The target is ubiquitinyl hydrolase 1 from Drosophila, possibly just one domain of the protein. The site is a mostly helical surface, with neighbouring strands and loops, that mixes hydrophobic and polar side chains.

Target sequence: MPARIYHERQVAQLCALHALNNLYQRRNLFTKQQLDNYCYALTPRVWLNPHRSWLGWGNYDINVIMYAVQQMNCETIWFDRRRDPHCLNLAEIFGFILNIGVAVRFAYYIQLPGVRSRHWVALRRIEGNYYNLDSKLAQPRCIGNANKFLDYLRQQLRPGNDHELFIIVRRQRAEQQCWLMPEYRLMQEGE

Starting minibinder, 64 residues: MSEVERRRREELQQYLRELESRKTPETQKLVRRVRRAMREIGRDGSASAYFRVLSEVFAFLRRR

The predicted pose of the binder on its target:
Amino acid sequence: MPARIYHERQVAQLCALHALNNLYQRRNLFTKQQLDNYCYALTPRVWLNPHRSWLGWGNYDINVIMYAVQQMNCETIWFDRRRDPHCLNLAEIFGFILNIGVAVRFAYYIQLPGVRSRHWVALRRIEGNYYNLDSKLAQPRCIGNANKFLDYLRQQLRPGNDHELFIIVRRQRAEQQCWLMPEYRLMQEGE
Amino acid sequence: MSEVERRRREELQQYLRELESRKTPETQKLVRRVRRAMREIGRDGSASAYFRVLSEVFAFLRRR
Repeated sequence: MPARIYHERQVAQLCALHALNNLYQRRNLFTKQQLDNYCYALTPRVWLNPHRSWLGWGNYDINVIMYAVQQMNCETIWFDRRRDPHCLNLAEIFGFILNIGVAVRFAYYIQLPGVRSRHWVALRRIEGNYYNLDSKLAQPRCIGNANKFLDYLRQQLRPGNDHELFIIVRRQRAEQQCWLMPEYRLMQEGE
Repeated sequence: MSEVERRRREELQQYLRELESRKTPETQKLVRRVRRAMREIGRDGSASAYFRVLSEVFAFLRRR
């Protein structure tokens, strides 16, 4: 394992914060206060966050992640899980955010009905290999080379998994569909 | 319409109200795109359209 992989372990309910800092490999690039400010800026005036104020958990949604990533001149692209990951141009992709839907439950009992949390995981290439930078792990987990990473994505996105994949790319690359291999760049010009 | 799709429509509606209150030419273009994305919710490819429009909204809000 490269000795210089930055990895934050999860503290409380801040997995989105840790995923962002792990994605960019920088300590304190984002802070809880910054994400809270983004959440406030994104909340419509006529709609409050009753679950946030009611439960006080500070769960961040994809909206906050998308907004934060834009501060780094990147864009977030939702990956349609019906497509095979081999369509991805991995060399042009900065990184990935994997979202795992997690039902909230008691240790002995079943999940609380209607209460779900989302776990955010950063994935990216570091020095030739792809790493799972999940903040719940004690250390980064090596996935392997590009081929092993594509197999990993196929496994994560299998039918039945409550997973979503988000592709993080530099803004200019997003506009030109550079995140797709050329043969998969369908022109939507007639759209 | 699924619960996710209903939530996405409600969210875009709230952003639409915020954008319409600004009354600038730049926001009028974005307003039209948001309305189109709202009408397409539930159709094939609506998730991609939703996230694309959301990115445009956030870029607009960031410049403030």

All structures and binding changes here are computed, and none has been checked by measurement.

The binder starts with its third helix lying across the target's L42, M66, Y67 and W78, while its first helix reaches N63 and the loop around P44. Each candidate is one edit to the running best, which is initially the starting design.

The first candidate is L54->F, in helix 3, where the leucine packs against the target's N63 and M66. For this variant, the predicted affinity declines. No reliable bound arrangement emerges, so there are no new contacts to inspect. A rigid ring may fit poorly in the space the leucine occupies.

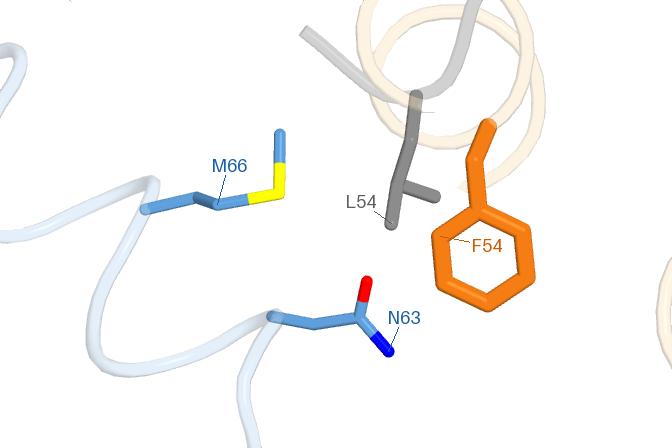
L54->F by the target's N63 and M66, with the old side chain gray, the new one orange and target residues blue. Throughout, dashed lines are the polar contacts of just the one model drawn; the text counts only contacts that most of the models share.

E40->T changes a helix 2 glutamate that has no consistent contact with the target. This variant is predicted to be a weaker binder than the running best. Its placement is uncertain, and the contacts don't explain the loss.

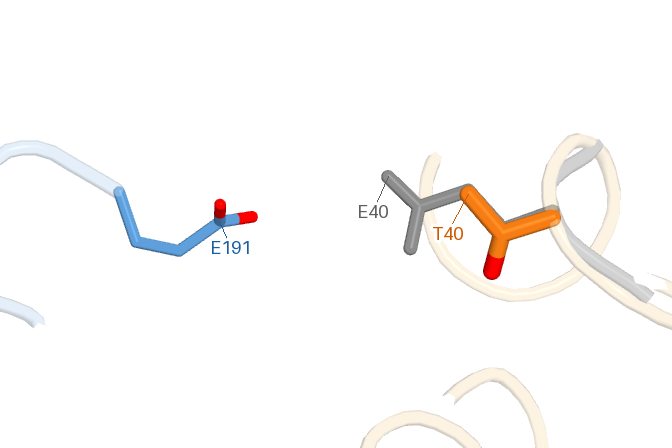
E40->T, overlaid on the earlier pose, with the target's E191.

F58->Y alters a helix 3 ring that sits among the target's L42, N63, M66 and Y67. If it is introduced, binding is expected to weaken. The model cannot settle on a complex. Tyrosine adds only a hydroxyl, so I suspect this largely hydrophobic spot has no room or hydrogen-bond partner for it.

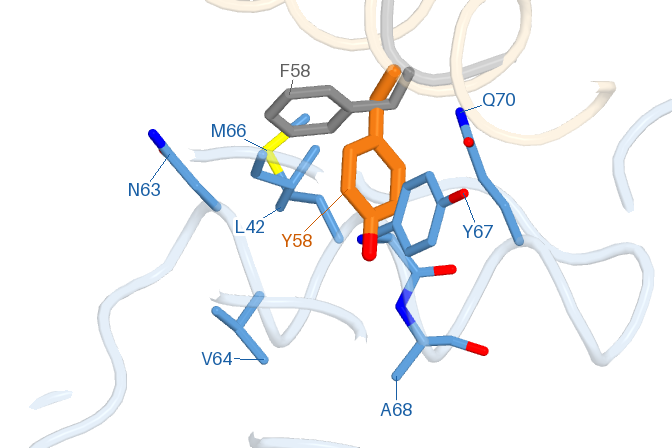
F58->Y, overlaid on the earlier pose, with target residues including L42, N63, M66 and Y67.

L54->Y returns to the leucine resting on the target's N63 and M66. Once it is made, the binder is predicted to grip more loosely than the running best, with no dependable docking. Both aromatics fare worse here, which points to the size or shape of the ring more than to the hydroxyl.

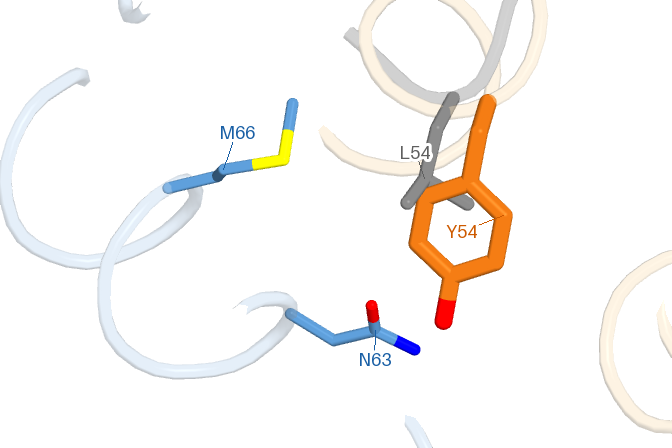
L54->Y, overlaid on the earlier pose, with the target's N63 and M66.

R36->Y replaces a helix 2 arginine that makes no lasting contact with the target. According to the prediction, this variant binds worse than the running best. The bound geometry is unresolved, and no lost contact accounts for the result.

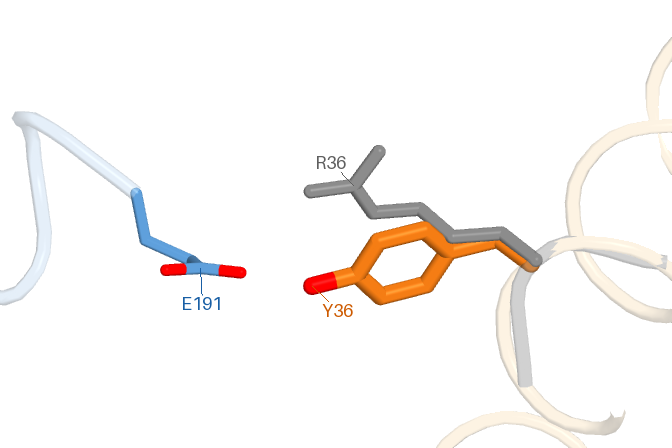
R36->Y, overlaid on the earlier pose, with the target's E191.

Y15->R is in helix 1, where the tyrosine hydrogen-bonds to the backbone of the target's L42. The computed verdict is a loss, without a trustworthy pose. Arginine can donate hydrogen bonds too, but a flexible, charged chain probably cannot stand in for a hydroxyl held on a rigid ring.

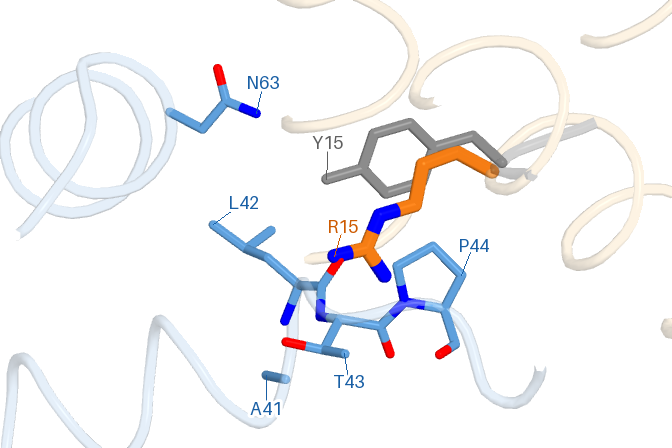
Y15->R, overlaid on the earlier pose, with target residues including L42, P44 and N63.

E11->H swaps a helix 1 glutamate that both hydrogen-bonds to and rests against the target's N63. For this variant, the modelled affinity drops. The complex is poorly defined, but histidine may lack the reach or geometry to meet the asparagine's amide as the carboxylate does.

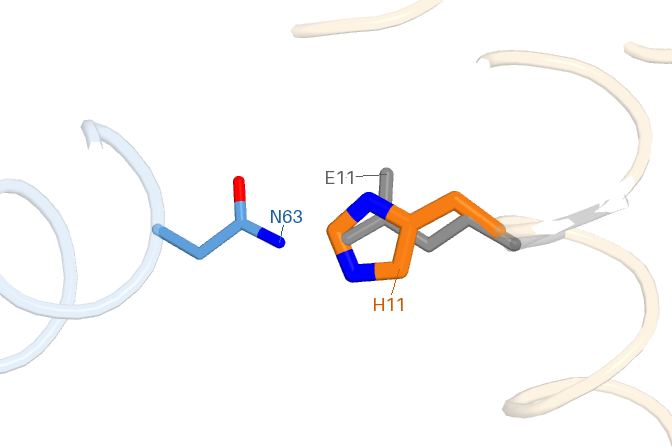
E11->H, overlaid on the earlier pose, with the target's N63.

A47->I enlarges a helix 3 alanine that lies against the target's W78. The variant is a weaker predicted binder than the running best, and no convincing pose is found. A methyl lets a helix come close to a tryptophan, whereas a bulky, branched side chain could hold it away.

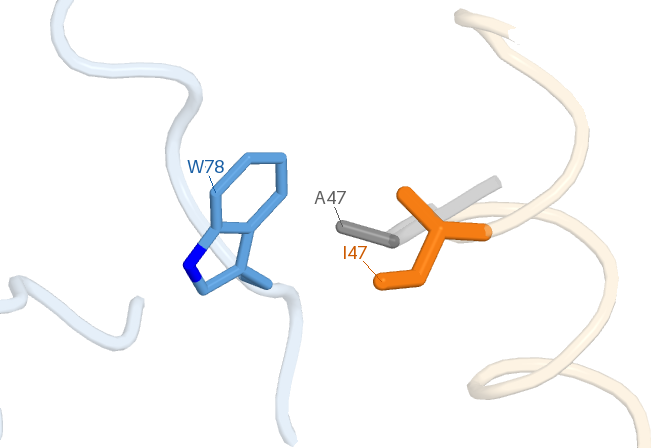
A47->I, overlaid on the earlier pose, with the target's W78.

E40->H revisits the helix 2 glutamate with no regular partner on the target. If it is introduced, binding is predicted to weaken, and the docking is uncertain. Both replacements here remove a negative charge and suit a helix less well than glutamate, but either explanation is a guess.

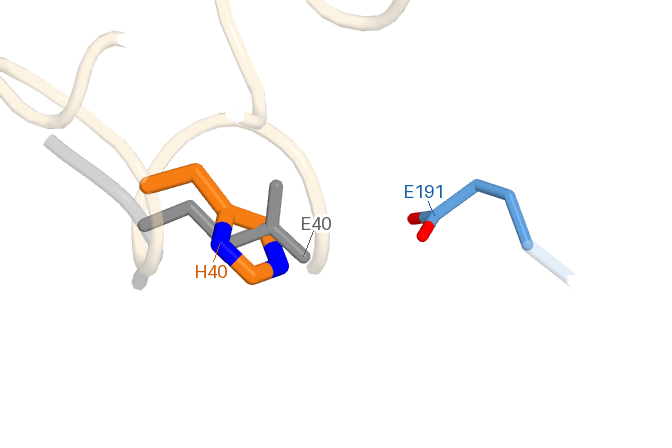
E40->H, overlaid on the earlier pose, with the target's E191.

R62->A trims a helix 3 arginine that packs against the target's Q70 and sits near the like charge of its R171. Once it is made, the expected grip is looser than that of the running best, with no clear bound position. The long side chain's packing is presumably worth more than any repulsion costs. None of the edits so far is kept.

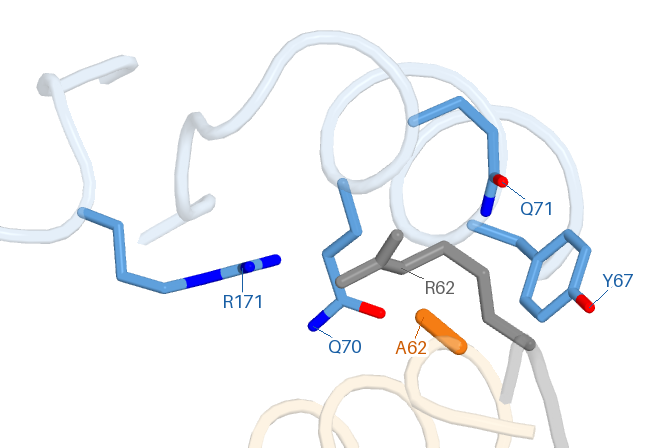
R62->A with the target's Y67, Q70, Q71 and R171.

V4->R changes a valine early in helix 1 that has no stable contact with the target. According to the prediction, this variant binds far better than the running best. The arginine forms a salt bridge with the target's E164, and the binder shifts its pose. A long, positive side chain can reach an acid that valine cannot, which likely anchors this end of the helix, though the shift may also contribute. This becomes the running best.

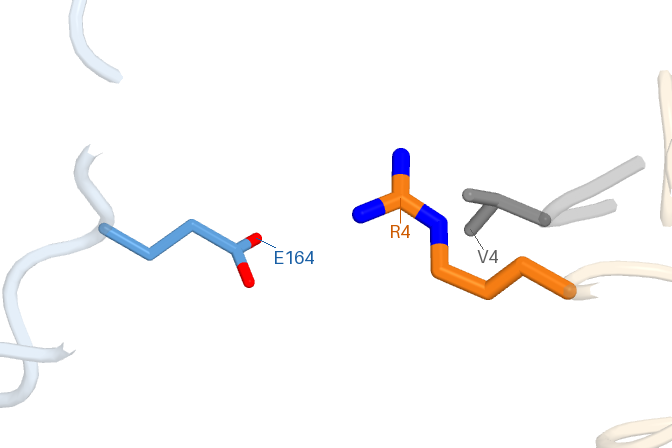
V4->R with the target's E164.

F51->V, made with R4 in place, shrinks a helix 3 side chain that packs against the target's I62, M66, W78 and F166. The predicted verdict is a large loss, and the model no longer places the binder reliably. Valine is probably too short to fill this hydrophobic patch.

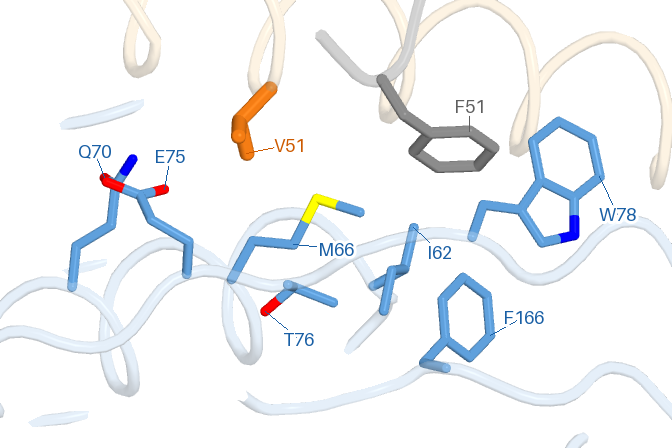
F51->V with target residues including I62, M66, W78 and F166.

S55->G removes a helix 3 side chain that hydrogen-bonds to the target's Q70 and E75; the residue also has a backbone hydrogen bond with Q70. For this variant, the computed affinity falls sharply, leaving no credible pose. Glycine has no hydroxyl to offer and tends to loosen helices, and either could be responsible.

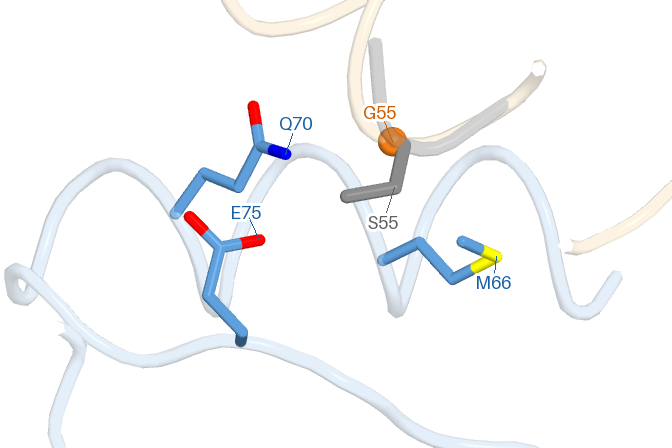
S55->G, overlaid on the earlier pose, with the target's M66, Q70 and E75.

E10->I replaces a helix 1 glutamate that, in the running best, hydrogen-bonds to and packs against the target's W47. This variant is predicted to be a weaker binder. The isoleucine touches the target's P44 and W47, but the hydrogen bond is gone and the binder's Y15 stops packing on L42. The new hydrophobic contact apparently does not make up for those losses.

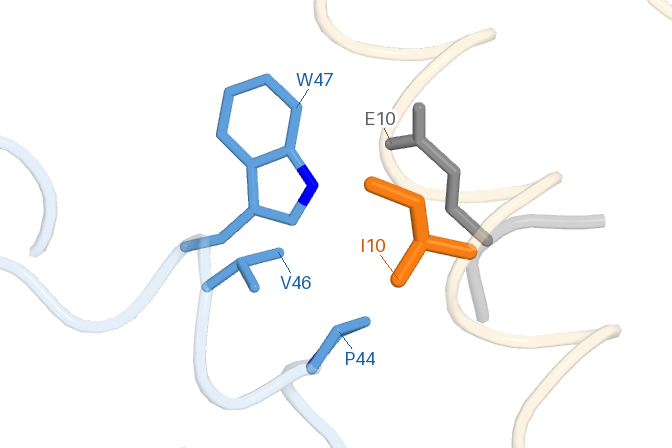
E10->I with the target's P44, V46 and W47.

F51->Y adds a hydroxyl to the ring lying against the target's I62, M66, W78 and F166. If it is introduced, binding is expected to improve. The tyrosine keeps the same partners. Meanwhile the binder's Q14 picks up the target's W47, and the binder's R7 and E10 let go of it. Keeping the ring probably preserves the packing that valine could not supply, but the hydroxyl shows no new hydrogen bond, so the gain itself is not clearly explained. The edit is carried forward alongside R4.

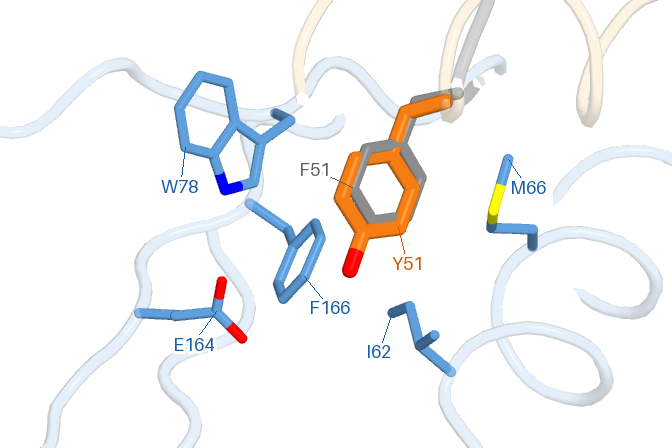
F51->Y with the target's I62, M66, W78, E164 and F166.

L61->I changes a helix 3 leucine that only grazes the target's A41, L42 and Y67. Once it is made, the binder is predicted to grip more tightly than the running best. The isoleucine packs properly against these same residues. The two side chains are isomers, so the benefit likely comes from shape, with branching nearer the backbone suiting this surface. The edit is kept.

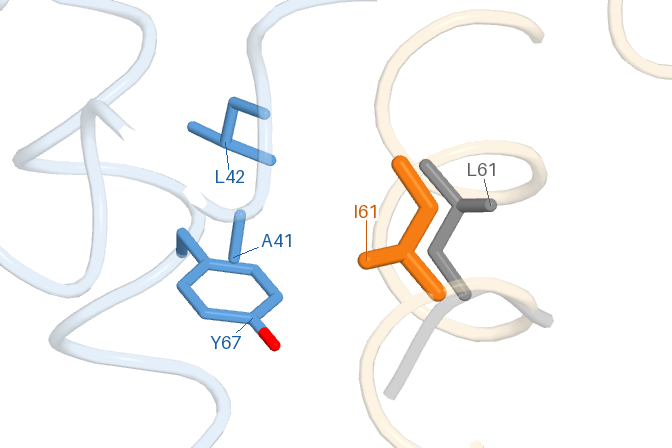
L61->I with the target's A41, L42 and Y67.

The best design overall is V4->R/F51->Y/L61->I. It is predicted to bind far better than the start, and its interface is modelled with confidence.

Final sequence: MSERERRRREELQQYLRELESRKTPETQKLVRRVRRAMREIGRDGSASAYYRVLSEVFAFIRRR

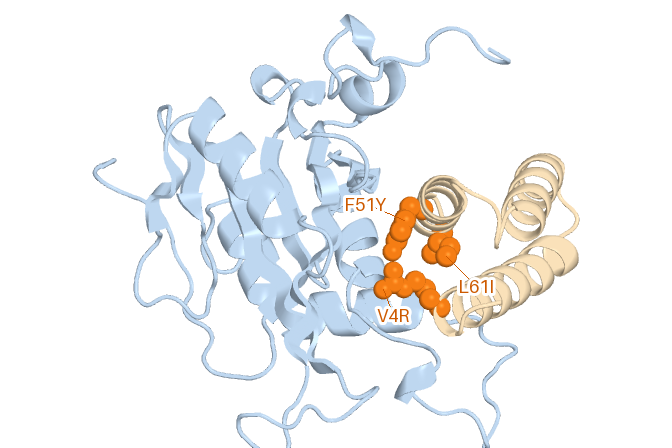
The whole final complex, with the target pale blue, the binder pale orange and the side chains that differ from the start as orange spheres.

For this target, the predictions favor a closely fitted hydrophobic face on the binder's helix 3. That means a small alanine at 47 against the target's W78, an aromatic at 51 against M66, W78 and F166 (tyrosine does best of those tried), leucine at 54 on M66, phenylalanine at 58 among L42, N63, M66 and Y67, and isoleucine at 61 against A41, L42 and Y67.

Around that face, they favor specific polar partners: arginine at 4 for the target's E164, glutamate at 11 for N63, tyrosine at 15 for the L42 backbone, serine at 55 for Q70 and E75, and arginine at 62 lying along Q70 despite the nearby R171. The final model also pairs the binder's D44 with the target's R82, though no edit tests that.

The predictions argue against extra bulk at binder positions 47 and 54, a hydroxyl at 58, cutting back 51, 55 or 62, and isoleucine at 10. They also favor leaving R36 and E40 as they are, even though neither has a steady contact with the target.